Side-chain swaps in a minibinder against a DUF2132 domain-containing protein

A proline in a loop, with an arginine and a tryptophan nearby, marks the binding site on the target, a DUF2132 domain-containing protein from Pseudomonadota. All structures here are predicted, and the binding outcomes are computed from them rather than measured.

Target sequence: MQADEPTATPHTLLAMPDSSAPAQRPQQARNPLHGLTLEAIVTQLADFYGWDDLGQRIPVRCFTHEPSVGSSLKFLRKTPWAREKVESLYLFMLRDQKRQDF

Starting binder, 85 residues: QNSENYTPRERALREAILDLFDDISEIIFRFQKIYGVGKGPREYIELKREYYSLVREEAKDLEAKRRKLAEVRRRLRELLRRKEQ

Structure prediction before any mutation:
């Protein structure tokens, strides 16, 4: 159900299966992730969601088996589709944080 | 980390499940590229829902979880093959 996000807030559901890949568009004049390292992105996602929730949202081995920032960087650097999902979730997280800060 | 002392069979099951997670996640990524976020045929949507339910499941029976995930992967691969043909 997490993928279908039927009952909960976006970050609880799988609202992010739509990958929130809003930044998936290079067509924006600037990369909204400009200046961010992959390490910073993963660190912030893990801090915000926790590894368990992160692994439920993006079920790849680096988030589901003995997760750490280091092992995640190793996996994501060689797995472009997974990196794209991670970056999309990060942008979703940033928009969700702005709405909650109202 | 105590769980690092799994038997060879348990370790093999856990590795198979990790492989299934990676495979299915990649297939879902491909479907999202084809249909768009949150869209697609009913069977795909239902399989995706089942997949994430299995991801969240605290499995006491790893063999059963592996079998269910393998079936989801098989059906998703079949759907993807038909669409990409």
């Amino acid at each position: 159900m997490q993928a279908d996000e039927p009952t909960a807030t976006p970050h609880t559901l799988l609202a992010m299966p739509d990958s929130s890949a809003p930044a998936q568009r290079p067509q924006q004049a600037r990369n909204p992730l400009h200046g961010l390292t992959l390490e910073a992105i993963v660190t912030q996602l893990a801090d915000f969601y926790g590894w368990d929730d992160l692994g439920q949202r993006i079920p790849v081995r680096c988030f589901t088996h003995e997760p750490s920032v280091g092992s995640s960087l190793k996996f994501l650097r060689k797995t472009p589709w997974a990196r794209e999902k991670v970056e999309s979730l990060y942008l979703f997280m940033l928009r969700d944080q702005k709405r909650q800060d109202f | 980390q105590n769980s690092e002392n799994y038997t060879p069979r348990e370790r093999a099951l856990r590795e198979a499940i990790l492989d299934l997670f990676d495979d299915i996640s990649e297939i879902i990524f491909r479907f999202q590229k084809i249909y768009g976020v949150g869209k697609g045929p009913r069977e795909y949507i239902e399989l995706k829902r089942e997949y994430y339910s299995l991801v969240r499941e605290e499995a006491k029976d790893l063999e059963a979880k592996r079998r269910k995930l393998a079936e989801v992967r098989r059906r998703l691969r079949e759907l993807l093959r038909r669409k990409e043909q």

The binder's first helix supplies most of the starting interface. Its E15, D19 and D22 form salt bridges with target R61, its S25 hydrogen-bonds to the backbone of target P59, and its E26 and F29 lie against target W81. The second helix meets target P59 and Q56. Each mutant carries one swap in the running best, which is the starting design until a mutant outranks it.

Q32E may render the binder far less potent than the running best. Binder Q32, in the first helix, only grazes target S19 and K85, and the mutant has no reliable predicted placement on the target. The swap adds negative charge with little change of shape, but such faint contacts do not explain the loss.

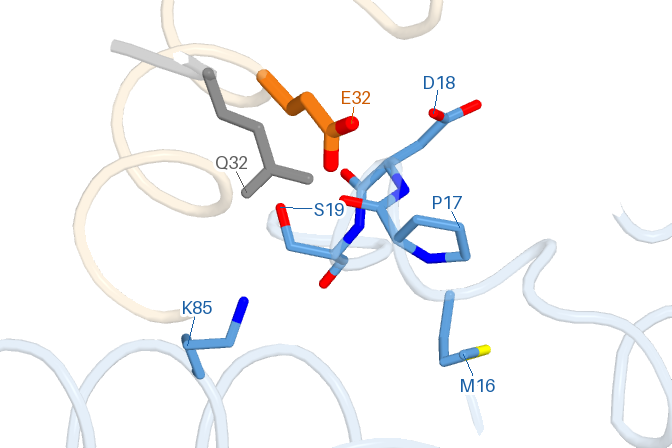
Q32E near target M16, P17, D18, S19 and K85, with the old side chain in gray, the new one in orange and target residues in blue. Here and below, any dashes link polar atoms that lie close in one sampled model; the discussion ignores those that don't recur across predictions.

With E4F in place, the binder plausibly binds much worse. Binder E4 sits in the N-terminal loop without a lasting target contact, and with a bulky, nonpolar ring there the complex becomes uncertain. The contacts offer no reason for this.

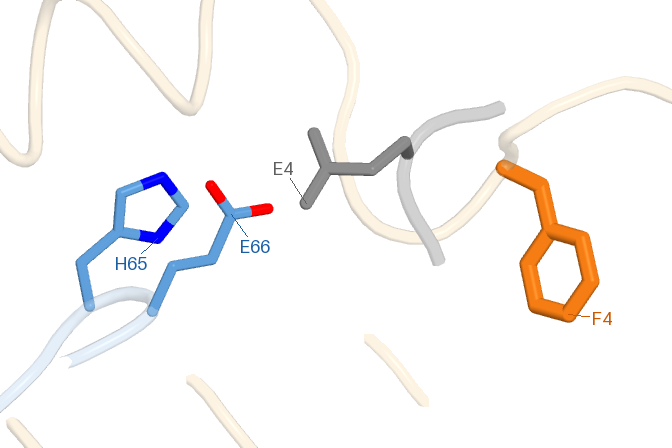
E4F laid onto the earlier pose, near target H65 and E66.

Versus the running best, the Y51R mutant is probably a far weaker binder. Binder Y51, in the second helix, rests against target P59, whereas the arginine mutant finds no dependable pose. Aromatic rings pair well with proline, and a flexible, charged chain is presumably a poor substitute.

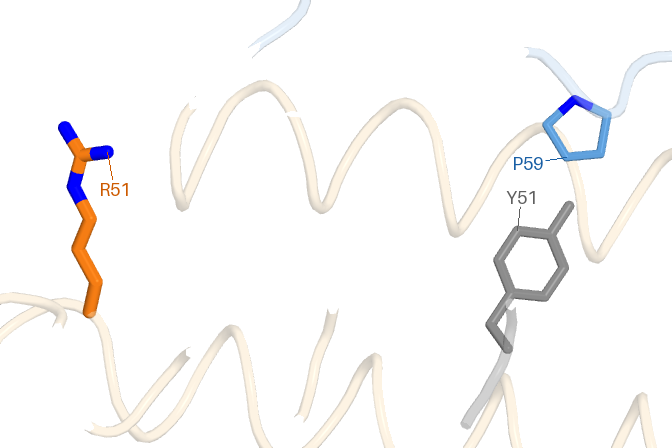
Y51R laid onto the earlier pose, beside target P59.

Y51M may leave the binder much less potent. The methionine still reaches target P59, but binder F21 loses its own contact with that proline. This suggests that being nonpolar is not enough at position 51, and that a ring there may help arrange the surrounding interface.

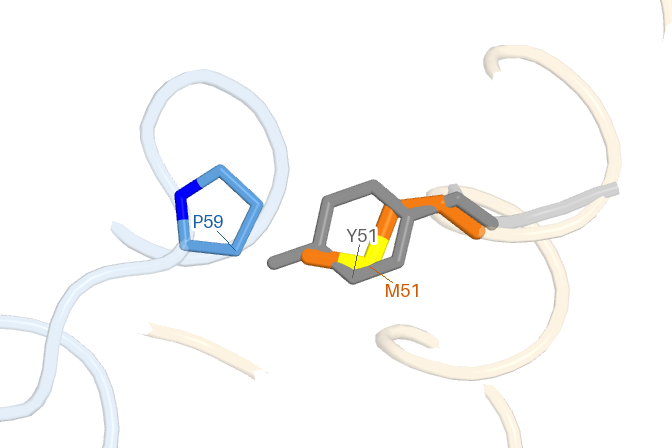
Y51M beside target P59, with the old binder laid onto the new pose.

With E26V, binding is plausibly far worse. Binder E26, in the first helix, lies against target W81, and the valine mutant cannot be placed with confidence. Valine is shorter and branches close to the backbone, so it may both fit the tryptophan less well and weaken the helix.

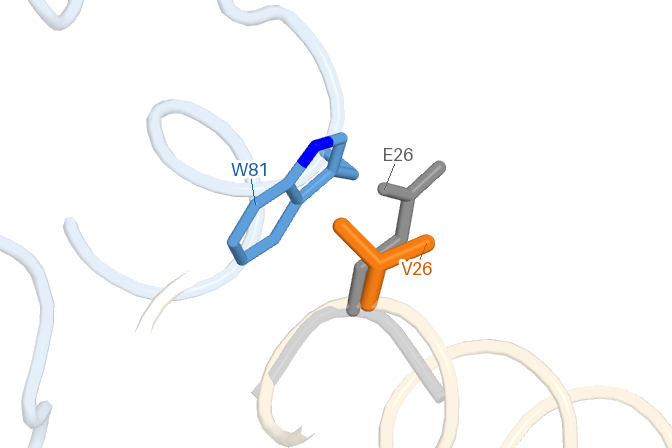
E26V laid onto the earlier pose, beside target W81.

The F21Y mutant is probably a stronger binder than the running best. Binder F21, in the first helix, touches target P59; tyrosine keeps that contact and also meets target T64 as the pose shifts. The added hydroxyl may suit the polar threonine, although no hydrogen bond is evident. F21Y is carried forward in the new running best.

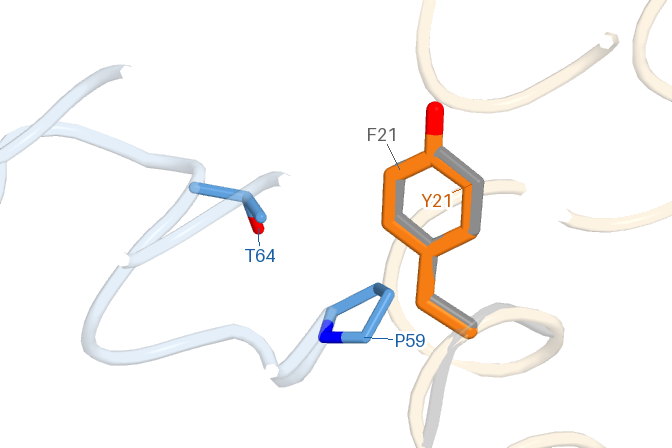
F21Y beside target P59 and T64, with the old binder laid onto the new pose.

Y51I may make the binder far less potent than this running best. The swap removes the ring that binder Y51 sets against target P59, and no convincing complex emerges. A branched aliphatic chain apparently cannot stand in for a flat aromatic face.

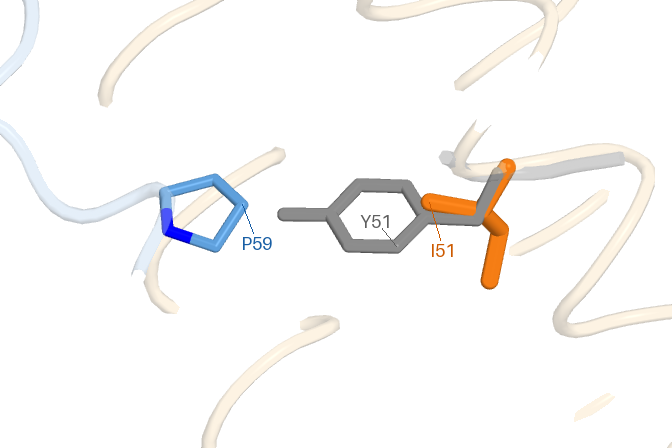
Y51I laid onto the earlier pose, beside target P59.

With F29M in place, the binder plausibly binds much worse. Binder F29, in the first helix, spans target W81, E84 and K85, while the mutant's position is unresolved. A rigid ring likely covers the tryptophan and the hydrocarbon stems of those charged residues better than a slender methionine can.

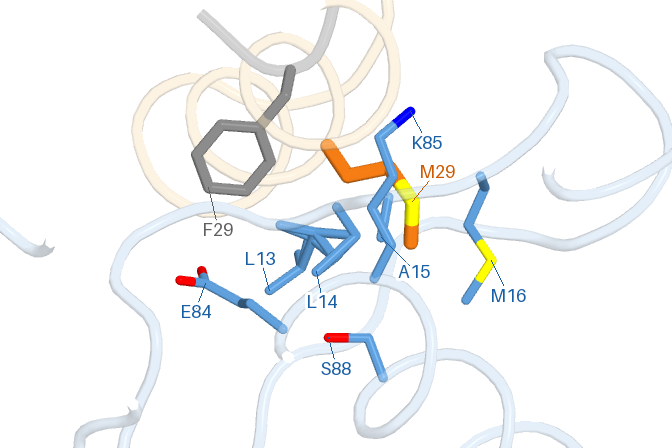
F29M laid onto the earlier pose, among target L13 to M16, E84, K85 and S88.

Against the running best, K48R probably gives a far weaker binder. Binder K48, in the second helix, lies against target D18 and forms a salt bridge with it, and the mutant has no trustworthy pose. Since the positive charge is retained, the difficulty may lie in the greater reach and breadth of arginine.

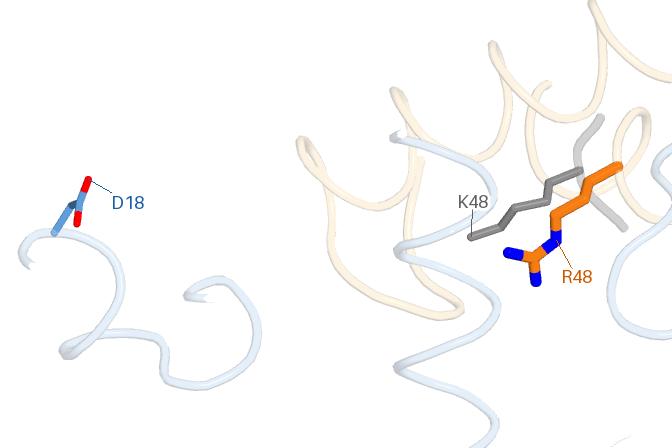
K48R beside target D18.

L18T may lower the binder's potency sharply. Binder L18, in the first helix, nestles against target R61 and H65, but with threonine the docking is uncertain. The shorter, more polar side chain presumably covers these residues poorly, and it is also less suited to a helix.

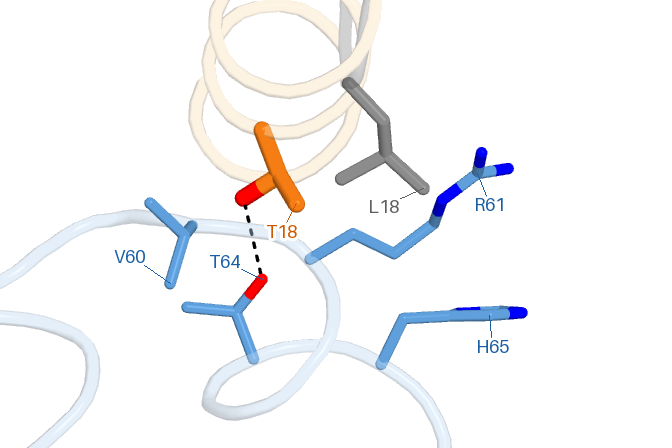
L18T near target V60, R61, T64 and H65.

Carrying Q1R, the binder plausibly binds far worse. Binder Q1, at the tip of the N-terminal loop, merely brushes target E66, and the mutant yields no reliable complex. Arginine might be expected to suit a nearby glutamate, so the contacts leave this result unexplained.

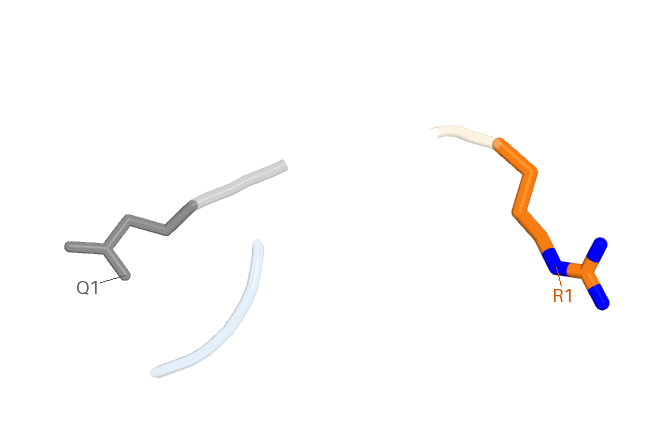
Q1R laid onto the earlier pose, with no target residue close enough to be drawn.

The R56N mutant is probably much weaker than the running best. Binder R56, in the second helix, lies along target Q56 and hydrogen-bonds to it, whereas the mutant has no well-defined placement. Asparagine can also donate hydrogen bonds, but it may be too short to span the gap.

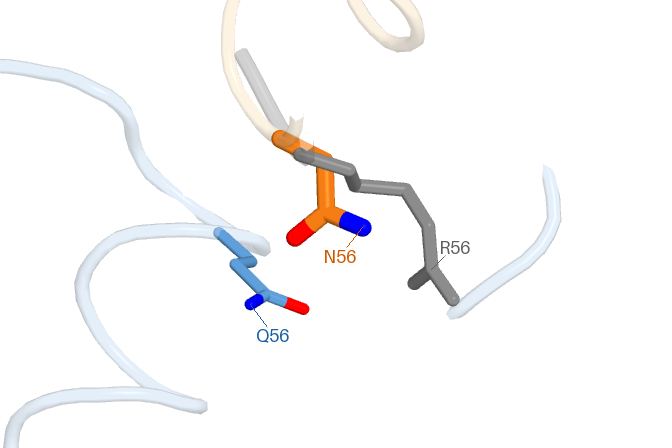
R56N laid onto the earlier pose, beside target Q56.

Q32E, now made in the F21Y background, may render the binder far less potent. Neither glutamine nor glutamate holds a steady target contact here, but the pose shifts. Binder Y21 leaves target T64 and binder R56 no longer lies along target Q56, which binder A59 touches instead. The cost thus appears to be indirect, though why the added charge moves the binder is unclear.

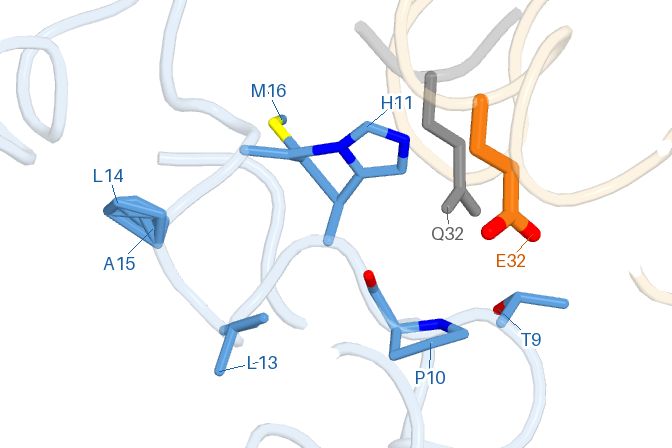
Q32E near target T9, P10, H11 and L13 to M16.

With R56V in place, binding is plausibly much worse. The swap removes the side chain that lies along and hydrogen-bonds to target Q56, and the predicted arrangement becomes doubtful. Together with R56N, this suggests that binder position 56 needs reach, perhaps combined with a polar tip.

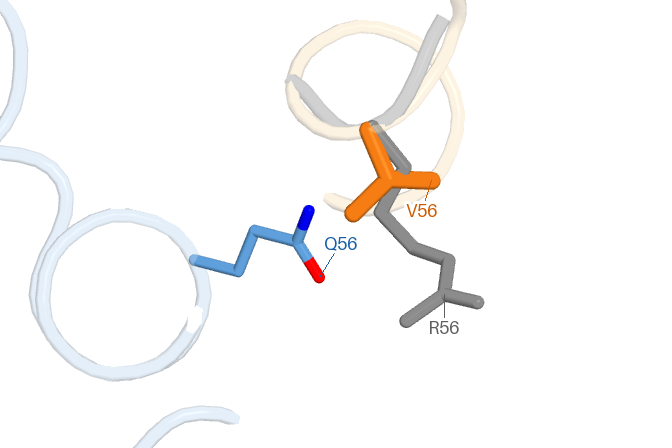
R56V laid onto the earlier pose, beside target Q56.

Versus the running best, the Y51F mutant is probably the stronger binder. Phenylalanine rests on target P59 as tyrosine does, with a shift in pose. Unlike arginine, methionine and isoleucine, it preserves the aromatic ring, and shedding the hydroxyl may let that ring settle more comfortably. Y51F joins F21Y in the running best.

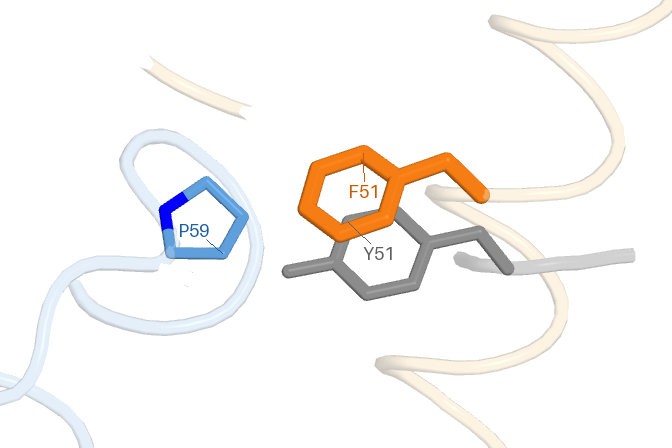
Y51F beside target P59.

S25N may leave the binder far less potent than that double mutant. Binder S25, in the first helix, hydrogen-bonds to the backbone of target P59 and touches target W81. Asparagine keeps these interactions and also reaches target V60, so no lost contact explains the drop. The larger side chain may crowd a spot where the two proteins approach closely.

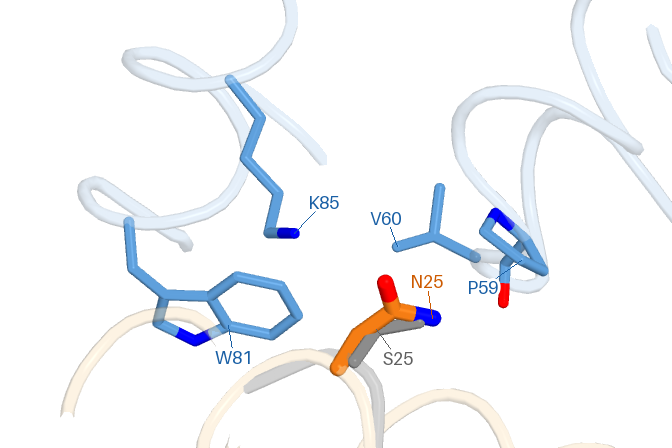
S25N among target P59, V60, W81 and K85.

The best design overall is F21Y+Y51F, which has a confidently modelled interface and is predicted to bind far better than the start.

Final sequence: QNSENYTPRERALREAILDLYDDISEIIFRFQKIYGVGKGPREYIELKREFYSLVREEAKDLEAKRRKLAEVRRRLRELLRRKEQ

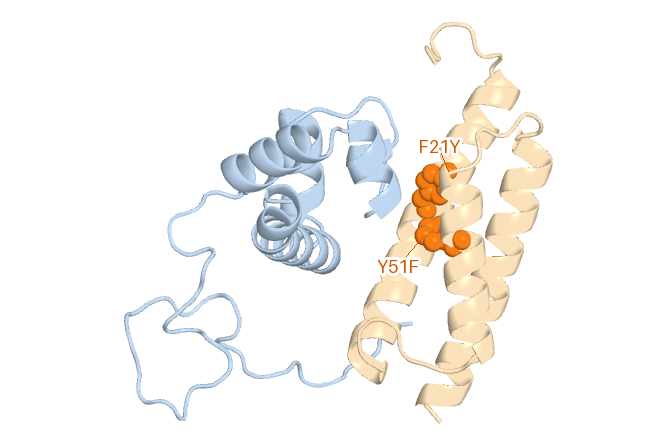
The whole final complex, with the target in pale blue, the binder in pale orange and the side chains changed by F21Y+Y51F as orange spheres.

For this target, the predictions favor a binder that covers target P59 with aromatic and nonpolar side chains. Phenylalanine is the best of those tried at binder position 51, supported by binder Y52 and V55, while tyrosine at binder position 21 reaches target T64. Around target W81, the preferred binder residues are a small serine at 25, glutamate at 26 and an aromatic ring at 29. The predictions also favor binder L18 against target R61 and H65, the long binder R56 against target Q56, and lysine over arginine at binder position 48. Binder E15, D19 and D22 pair with target R61, and binder K33 with target E84, although no mutant tests these salt bridges.

The predictions disfavor replacing the rings at binder positions 29 and 51 with nonaromatic chains, shortening positions 18, 26 or 56, and enlarging position 25. They also disfavor Q1R, E4F and Q32E, so a binder position with little target contact cannot be assumed free to vary.